Q: The target is a universal stress protein family protein, with this sequence: MSGKRQSYESGHRPKFMVVVDKTPECARAVHFAARRTARTGASMIMLAVVAPPDNFEWIGVGEAMIEEAREAAEKQLEDAAREARNAAGVEPEQVIRVGNRADEIIRLINEDEDVSFLVLAAGSSKEGPGPLVSTLAGRAASTFPIPIVIVPGGLTDEEIDALAG

The starting minibinder is: HRRRRRRRRRFIVVFIDDDGQVKMVRSVNADGAISIKLKSGKRYIVIIFPYDDDDDDDLDDLLKRLLGMSLDDLFDLFFRLLRRLDRR

Computed backbone of the complex, before any changes:
Amino acid sequence: MSGKRQSYESGHRPKFMVVVDKTPECARAVHFAARRTARTGASMIMLAVVAPPDNFEWIGVGEAMIEEAREAAEKQLEDAAREARNAAGVEPEQVIRVGNRADEIIRLINEDEDVSFLVLAAGSSKEGPGPLVSTLAGRAASTFPIPIVIVPGGLTDEEIDALAG
Amino acid sequence: HRRRRRRRRRFIVVFIDDDGQVKMVRSVNADGAISIKLKSGKRYIVIIFPYDDDDDDDLDDLLKRLLGMSLDDLFDLFFRLLRRLDRR
């Protein structure tokens, strides 16, 4: 029996947090997090961040743009939840926020003390998730409070299953 | 009046290859930019975690201990380290 009840505080279970977006590599982070969640008896939370409208002079247009983007985020989260279920039978908590991506990531981590790991995916680009990681480190005031796990977007399901459990 | 010390934000970067064990470890100073480049054909899982730089001698020992760790051991270690950081 693995140590699935290895609580870091009595009565708490760690959460693996994934940021869900429209990139194809996002599914690799979801798959990895779901397998780790199942292996360790943790829980999983997924965050989609909708950017606010650029123009504060909007007259009804900003509301429609936000609603359209929210509907797209809902679909992205449901697709990601299906990936988590397929990977490991995990049903993640789903959260949608409107705001700056880095700020909302930090805010959720601060609000939910059970969040213990942030899982991101790296695409094929040379830069990968580096800019987001640098922004998070810079905005966390003193230190970013949890580890960031970066999963290569090119890993297969089988490779992830072998690594994550 | 205590002397002011600028807190140094330092990160440890861990690279895990396809056998699930730590193969490389680096430390980086967080100066507002973190750049991680993955070479084509190498598919490391990369884990970046904060590290308190109050004791530089212990950093070298930690880096040595990280090499060869399994993913399970590493996640357990990170959780214990996070408890220390959270108490600050």
């Amino acid at each position: 029996m693995s140590g699935k009840r290895q609580s870091y505080e009595s009565g708490h279970r760690p959460k693996f947090m994934v940021v869900v977006d429209k990139t194809p590599e996002c599914a690799r982070a979801v798959h990895f997090a779901a397998r780790r969640t199942a292996r360790t008896g943790a829980s999983m939370i997924m965050l989609a961040v909708v950017a606010p409208p650029d123009n504060f002079e909007w007259i009804g247009v900003g509301e429609a743009m936000i609603e359209e983007a929210r509907e797209a985020a809902e679909k992205q989260l449901e697709d990601a939840a299906r990936e988590a279920r397929n990977a490991a039978g995990v049903e993640p908590e789903q959260v949608i926020r409107v705001g700056n991506r880095a700020d909302e990531i930090i805010r959720l981590i601060n609000e939910d003390e059970d969040v213990s790991f942030l899982v991101l995916a790296a695409g094929s680009s040379k830069e990968g998730p580096g800019p987001l990681v640098s922004t998070l480190a810079g905005r966390a005031a003193s230190t970013f409070p949890i580890p960031i796990v970066i999963v290569p977007g090119g890993l297969t399901d089988e490779e992830i299953d072998a690594l994550a459990g | 009046h205590r002397r002011r010390r600028r807190r140094r934000r330092r990160f440890i970067v861990v690279f895990i290859d396809d056998d699930g064990q730590v193969k490389m470890v680096r430390s980086v100073n967080a100066d507002g930019a973190i750049s991680i480049k993955l070479k084509s054909g190498k598919r490391y899982i990369v884990i970046i975690f904060p590290y308190d730089d109050d004791d530089d001698d212990d950093l070298d020992d930690l880096l040595k201990r990280l090499l060869g760790m399994s993913l399970d051991d590493l996640f357990d270690l990170f959780f214990r380290l996070l408890r220390r950081l959270d108490r600050r």

A: Every structure and binding outcome here is a computed prediction, not a measurement.

Q: The first round swaps the binder's isoleucine 45 to leucine, leucine 63 to alanine and aspartate 86 to asparagine. Ile45, in strand 3, rests against target Phe32 and Leu163; the helical residues 63 and 86 have no steady partner. Keep or drop?

A: Either way; predicted binding doesn't shift, so the starting design remains the current lead. Leu45 meets target Phe32, Val149 and Val151, probably exchanging one hydrophobic fit for another. Asn86 reaches target Tyr8.

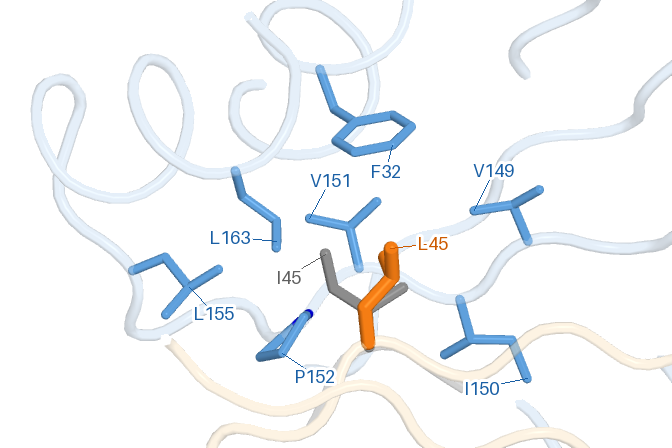
Isoleucine 45 to leucine near target Phe32, Val149 and Val151, with the old side chain gray, the new one orange and target residues blue. Each close-up shows one of several predicted models, with close polar atoms joined by dashes; some don't hold up in repeat predictions, and the text doesn't count them.

Q: How do glycine 20 to alanine, proline 50 to valine and phenylalanine 78 to isoleucine alter recognition? Gly20 grazes target Leu163, Pro50 in strand 3 skims target Phe144 and Ile146, and Phe78 in helix 2 contacts target Phe117 and Pro147.

A: Predicted recognition improves, making this the current lead. Val50 settles against target Thr143 and Phe144, while Ala20 stays peripheral. Ile78 keeps Pro147, and binder Phe79 picks up target Phe117 and Pro147. Valine suits a strand better than proline, which may contribute, but no swap is isolated.

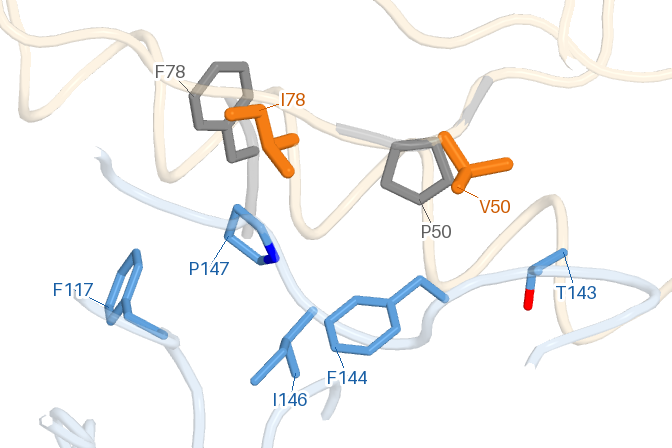
Proline 50 to valine and phenylalanine 78 to isoleucine, with target Phe117, Thr143, Phe144 and Pro147.

Q: Before I order lysine 42 to tyrosine and phenylalanine 49 to tyrosine, do they hurt? Loop residue Lys42 brushes target Pro152 and Leu155; Phe49 in strand 3 lies against target Pro147.

A: No, they're predicted to be essentially neutral, and the lead stands. Tyr42 leans on target Pro152. Tyr49 retains Pro147, presumably because the aromatic ring survives.

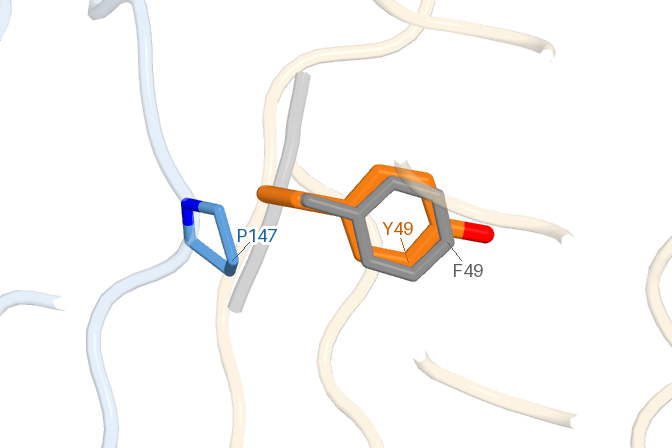
Phenylalanine 49 to tyrosine beside target Pro147.

Q: Evaluate isoleucine 34 to alanine, arginine 43 to lysine and aspartate 86 to asparagine. In the binder's loops, Ile34 has a backbone hydrogen bond to target Ser134, and Arg43 a salt bridge to target Glu159. Asp86 touches target Tyr8.

A: There is no discernible effect on predicted affinity, so none is kept. Lys43 preserves the positive charge and salt bridge. Ala34 loses its hydrogen bond while Asn86 gains one to Tyr8, possibly balancing out.

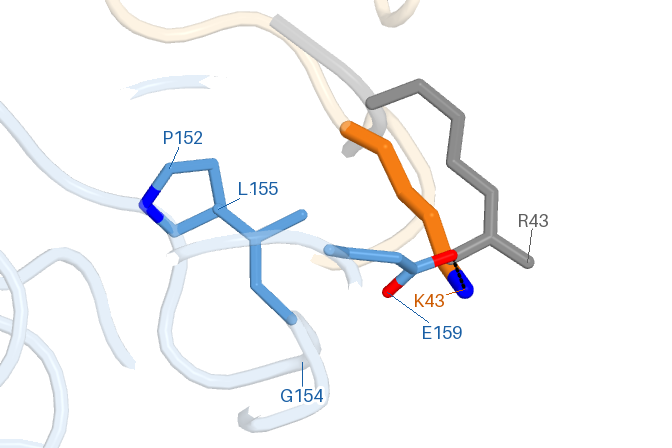
Arginine 43 to lysine near target Leu155 and Glu159.

Q: Are arginine 9 to serine, arginine 43 to asparagine and tyrosine 44 to valine likely to hurt? Arg9 in strand 1 hydrogen-bonds to target Ser142's backbone, Arg43 pairs with target Glu159, and Tyr44 skims target Ile150 and Pro152.

A: No, the modelled interaction stays about the same, as does the lead. Ser9 loses contact, Val44 remains marginal, and Asn43 trades the salt bridge for contact with target Gly154 and Leu155. Both arginine interactions therefore look dispensable here.

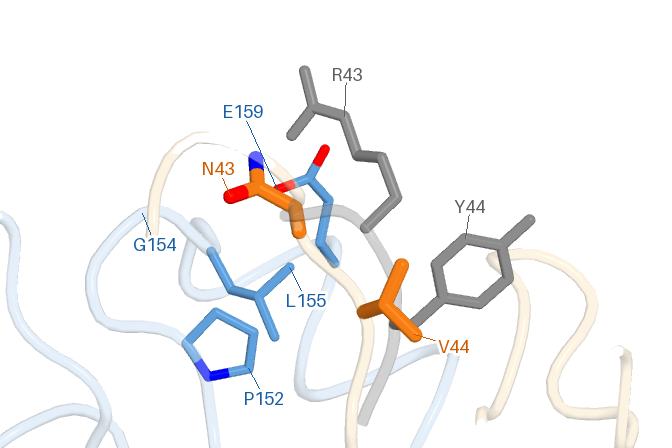
Arginine 43 to asparagine and tyrosine 44 to valine near target Pro152, Gly154, Leu155 and Glu159.

Q: Rate isoleucine 47 to methionine and arginine 83 to glutamine: helps, hurts or neutral? Ile47 in strand 3 meets target Val149. Arg83 in helix 2 touches target Tyr8 and forms a salt bridge with target Glu9.

A: Neutral in the prediction; neither carries forward. The longer Met47 also reaches target Phe117 and Pro147, but Gln83 gives up both partners and the binder shifts position. Gains and losses may cancel.

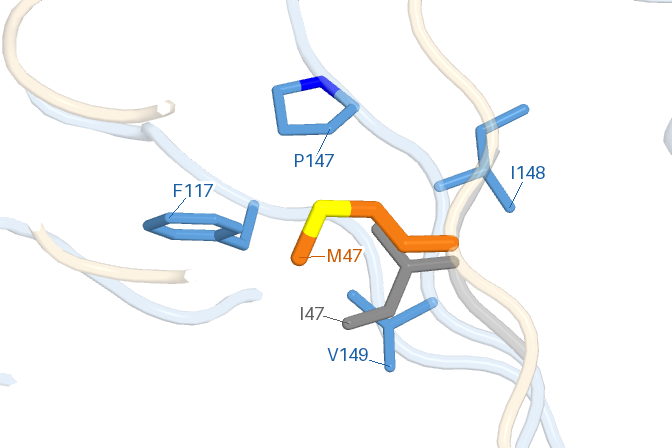
Isoleucine 47 to methionine among target Phe117, Pro147 and Val149.

Q: Would you keep or drop arginine 9 to isoleucine, leucine 38 to methionine and phenylalanine 49 to methionine? Arg9 bonds to target Ser142, loop residue Leu38 grazes target Ala122 and Ile150, and Phe49 contacts target Pro147.

A: Drop them; predicted binding suffers. Ile9 loses contact, Met38 only brushes Ala122, and Met49 still meets Pro147. Serine at position 9 loses the same bond without an evident penalty, so the contacts don't explain this decline.

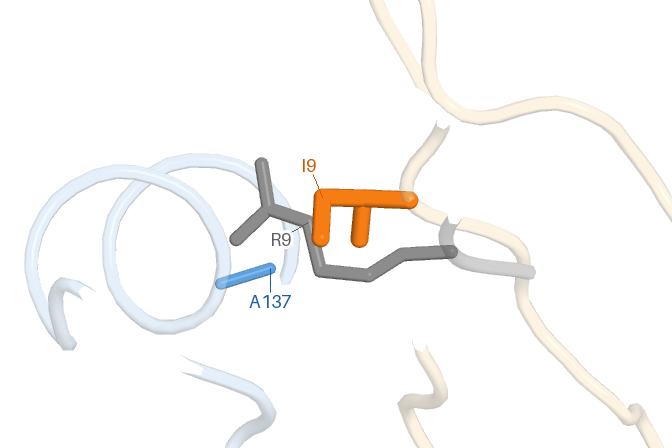
Arginine 9 to isoleucine near target Ala137, with the old binder laid onto the new pose.

Q: How do isoleucine 36 to valine and lysine 42 to arginine alter recognition? Both sit in loops: Ile36 has no steady partner, and Lys42 brushes target Pro152 and Leu155.

A: Computed recognition is unchanged, and the lead holds. Val36 skims target Pro129 and Gly130, and Arg42 skims Pro152. These conservative swaps probably lie too near the rim to matter.

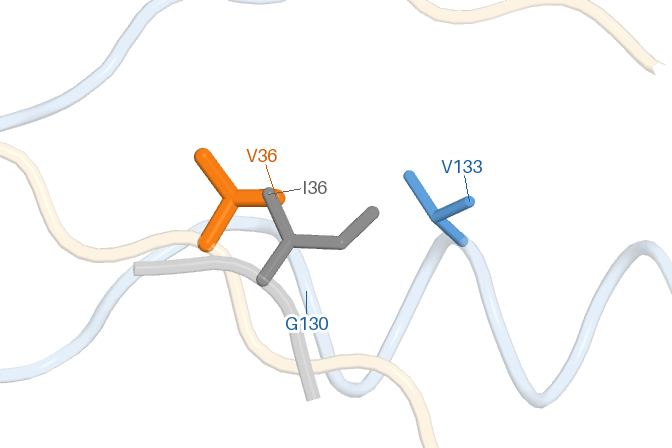
Isoleucine 36 to valine near target Gly130 and Val133.

Q: Before I order isoleucine 16 to methionine, isoleucine 34 to proline and phenylalanine 49 to valine, do they hurt? Ile16 in strand 1 grazes target Leu163, Ile34's backbone bonds to target Ser134, and Phe49 meets target Pro147.

A: No, they're essentially neutral in the model, and the lead stays. All three retain those contacts, though binder Ile47 loses target Val149. Position 49 apparently doesn't require an aromatic ring.

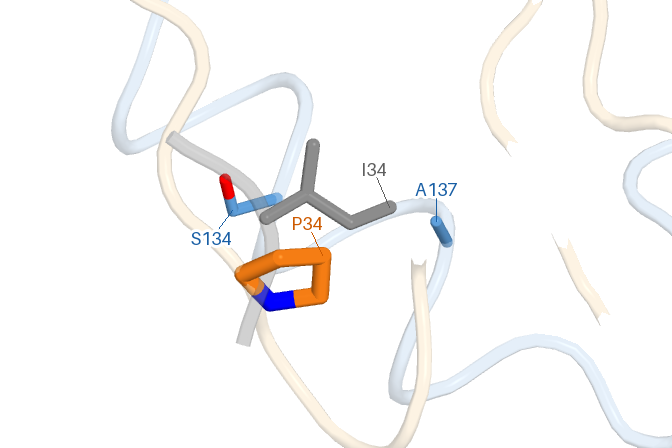
Isoleucine 34 to proline beside target Ser134 and Ala137.

Q: Evaluate aspartate 18 to arginine, isoleucine 48 to alanine and leucine 71 to serine. Loop residue Asp18 skims target Ala162 and Leu163, Ile48 in strand 3 pairs backbones with target Ile148, and Leu71 in helix 2 leans on target Arg36.

A: Predicted affinity decreases, so they are dropped. Ala48 keeps the backbone bond, while Arg18 and Ser71 make only glancing contact. Binder Val50 loses target Phe144, and binder Phe79 loses target Pro147. Shrinking two hydrophobic side chains may loosen the fit, though neither can be blamed alone.

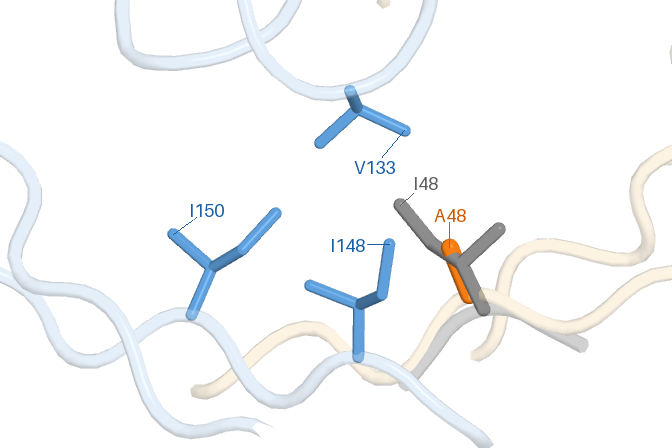
Isoleucine 48 to alanine near target Val133, Ile148 and Ile150.

Q: Are phenylalanine 49 to glutamine, leucine 82 to phenylalanine and aspartate 86 to tyrosine likely to hurt? Phe49 meets target Pro147. In helix 2, Leu82 contacts target Tyr8 and Ile146, and Asp86 touches Tyr8.

A: Yes, they're predicted to hurt, and the lead stays. Gln49 retains Pro147, but the binder shifts: Phe82 merely grazes target Pro145, and Tyr86 moves to target Thr143 and Pro145. The bulkier rings may fit poorly beside Tyr8; polar glutamine could also contribute.

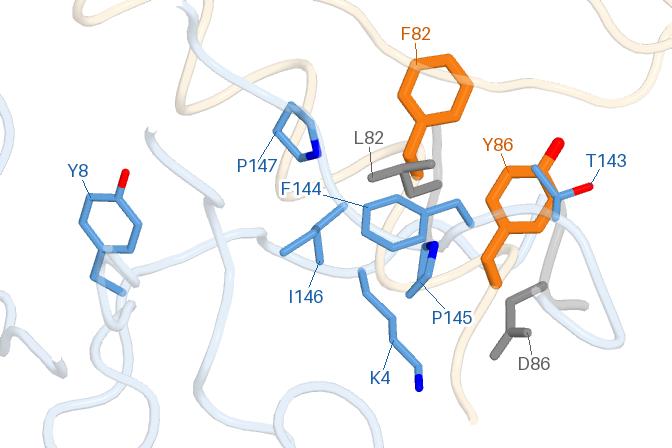
Leucine 82 to phenylalanine and aspartate 86 to tyrosine near target Tyr8, Thr143, Pro145 and Ile146.

Q: Rate phenylalanine 11 to tyrosine, isoleucine 48 to valine and aspartate 72 to glutamate. Phe11 in strand 1 touches target Ala137, Ile48 pairs with target Ile148, and Asp72 in helix 2 forms salt bridges with target Arg36 and Arg39.

A: Neutral, by prediction, so none is adopted. Val48 and Glu72 preserve those interactions, as their similar chemistry would suggest. Tyr11 adds a hydrogen bond to target Phe144's backbone, perhaps offset by binder Val50 losing Phe144.

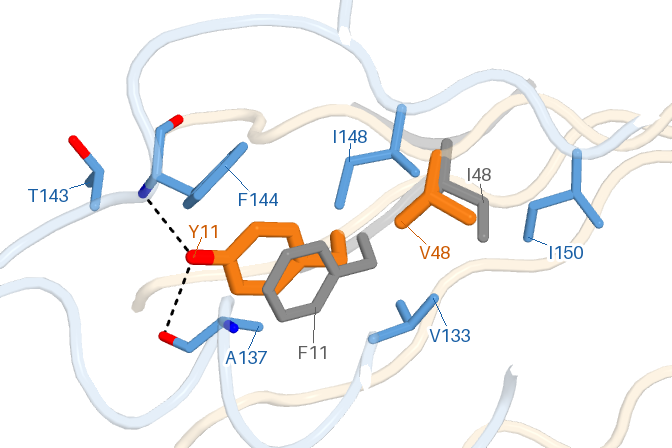
Isoleucine 48 to valine and phenylalanine 11 to tyrosine, with target Ala137, Phe144 and Ile148.

Q: Keep or drop isoleucine 47 to leucine, valine 50 to histidine and phenylalanine 79 to leucine? On the target, Ile47 meets Val149, Val50 meets Thr143 and Phe144, and Phe79 in helix 2 spans Tyr8, Ser116, Phe117 and Pro147.

A: Either way; modelled binding doesn't shift, and the lead remains. Leu47 adds Pro147, His50 loses Phe144, and Leu79 loses only Tyr8. Leucine seems to cover enough of this hydrophobic patch.

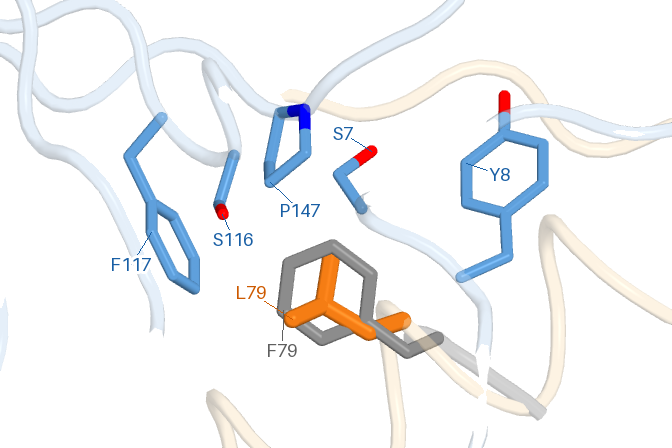
Phenylalanine 79 to leucine near target Tyr8, Ser116, Phe117 and Pro147.

Q: How do isoleucine 47 to phenylalanine and leucine 71 to phenylalanine alter recognition? Ile47 rests against target Val149, and Leu71 against target Arg36.

A: Predicted recognition worsens, so both are discarded. Phe47 keeps Val149, and Phe71 adds target Phe32 and Leu163. The extra contact doesn't explain a decline. Since methionine and leucine are tolerated at 47, crowding by a rigid ring is possible, but either swap could be responsible.

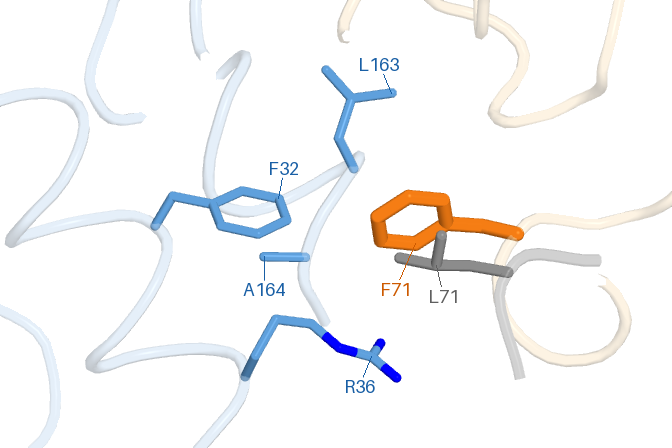
Leucine 71 to phenylalanine beside target Phe32, Arg36 and Leu163.

Q: Before I order arginine 9 to serine, valine 46 to threonine and phenylalanine 49 to leucine, do they hurt? Arg9 bonds to target Ser142, Val46 in strand 3 pairs backbones with target Ile150, and Phe49 meets target Pro147.

A: Yes, predicted binding suffers badly; the lead stays. Thr46 and Leu49 keep their partners, Ser9 has none, and binder Ile34 loses its bond to target Ser134. Ser9 is tolerated elsewhere, so one suspect is threonine's hydroxyl, which would be costly to bury beside Ile150. Leu49 cannot be excluded.

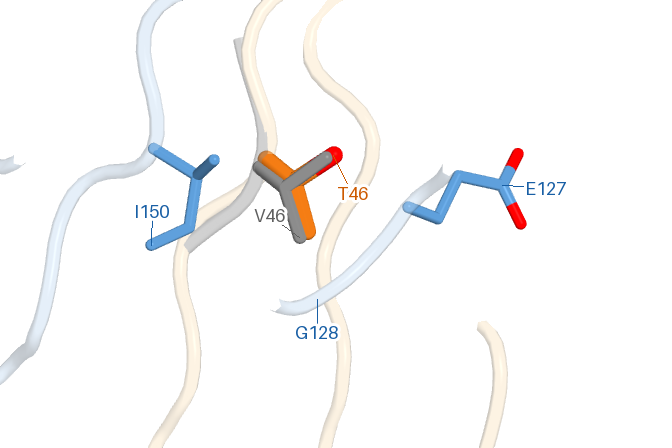
Valine 46 to threonine beside target Ile150.

Q: Evaluate isoleucine 34 to serine and leucine 38 to methionine. Ile34's backbone bonds to target Ser134, and Leu38 grazes target Ala122 and Ile150.

A: Computed affinity shows no discernible change, so neither is kept. Ser34 loses the bond, while Met38 nestles against target Ala122, Ile150 and Pro152. Its tolerance here suggests that methionine alone doesn't account for the earlier decline.

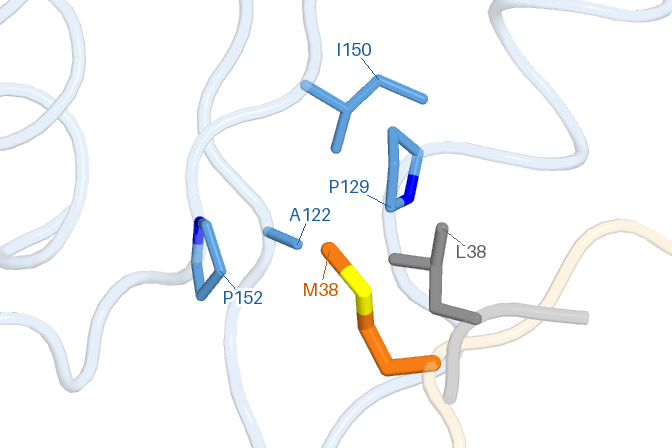
Leucine 38 to methionine among target Ala122, Ile150 and Pro152.

Q: Are aspartate 18 to arginine and isoleucine 45 to leucine likely to hurt? Asp18 skims target Ala162 and Leu163; Ile45 contacts target Phe32, Val151 and Leu163.

A: No, they're predicted to help, and this becomes the current lead. Leu45 exchanges Leu163 for target Val149, while Arg18 only brushes Leu163. Leucine may fit better, and arginine may suit the target's acidic tail. Each also appears in an earlier round without a gain, so the benefit may depend on context.

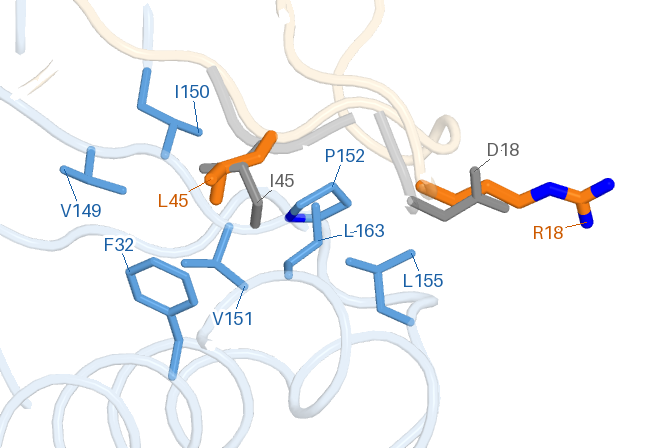
Isoleucine 45 to leucine, made with aspartate 18 to arginine, near target Phe32, Val149 and Val151.

Q: Rate glycine 41 to glutamine, arginine 83 to lysine and aspartate 86 to asparagine. Loop residue Gly41 grazes target Pro152. Arg83 and Asp86 touch target Tyr8, and Arg83 also hydrogen-bonds to its backbone.

A: Neutral in the prediction, leaving the lead in place. Gln41 loses contact. Lys83 and Asn86 stay against Tyr8 without that bond, suggesting it contributes little.

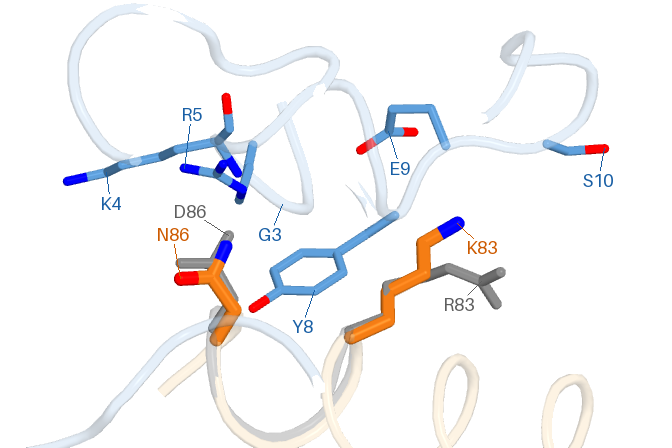
Aspartate 86 to asparagine and arginine 83 to lysine near target Tyr8 and Glu9.

Q: Which design is best overall?

A: The one carrying Arg18, Ala20, Leu45, Val50 and Ile78. It is predicted to bind better than the start, with a confidently modelled interface. Its sequence is: HRRRRRRRRRFIVVFIDRDAQVKMVRSVNADGAISIKLKSGKRYLVIIFVYDDDDDDDLDDLLKRLLGMSLDDLFDLIFRLLRRLDRR

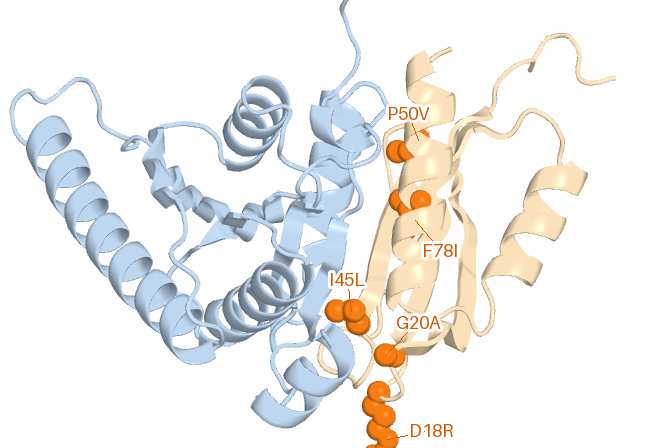
The final complex, target pale blue and binder pale orange, with side chains that differ from the start as orange spheres.

Q: What does this target want from a binder?

A: The predictions favor a hydrophobic strand alongside target residues 147 to 151, with binder Val46 and Ile48 pairing backbones with target Ile150 and Ile148. They favor leucine at binder position 45, a nonaromatic hydrophobic residue at 47, phenylalanine, tyrosine or valine at 49, and valine at 50.

In the binder's helix 2, they favor an acid at 72 facing target Arg36 and Arg39, and hydrophobic residues at 75, 78, 79 and 82 covering target Phe117, Pro147, Ile146 and Tyr8. Binder positions 34, 42, 43 and 83 look forgiving.

The predictions disfavor combinations that put polar residues at binder positions 46, 49 or 71, alanine at 48, or new aromatic rings at 47, 71, 82 or 86. Because these swaps come in groups, each is a caution rather than an established cause.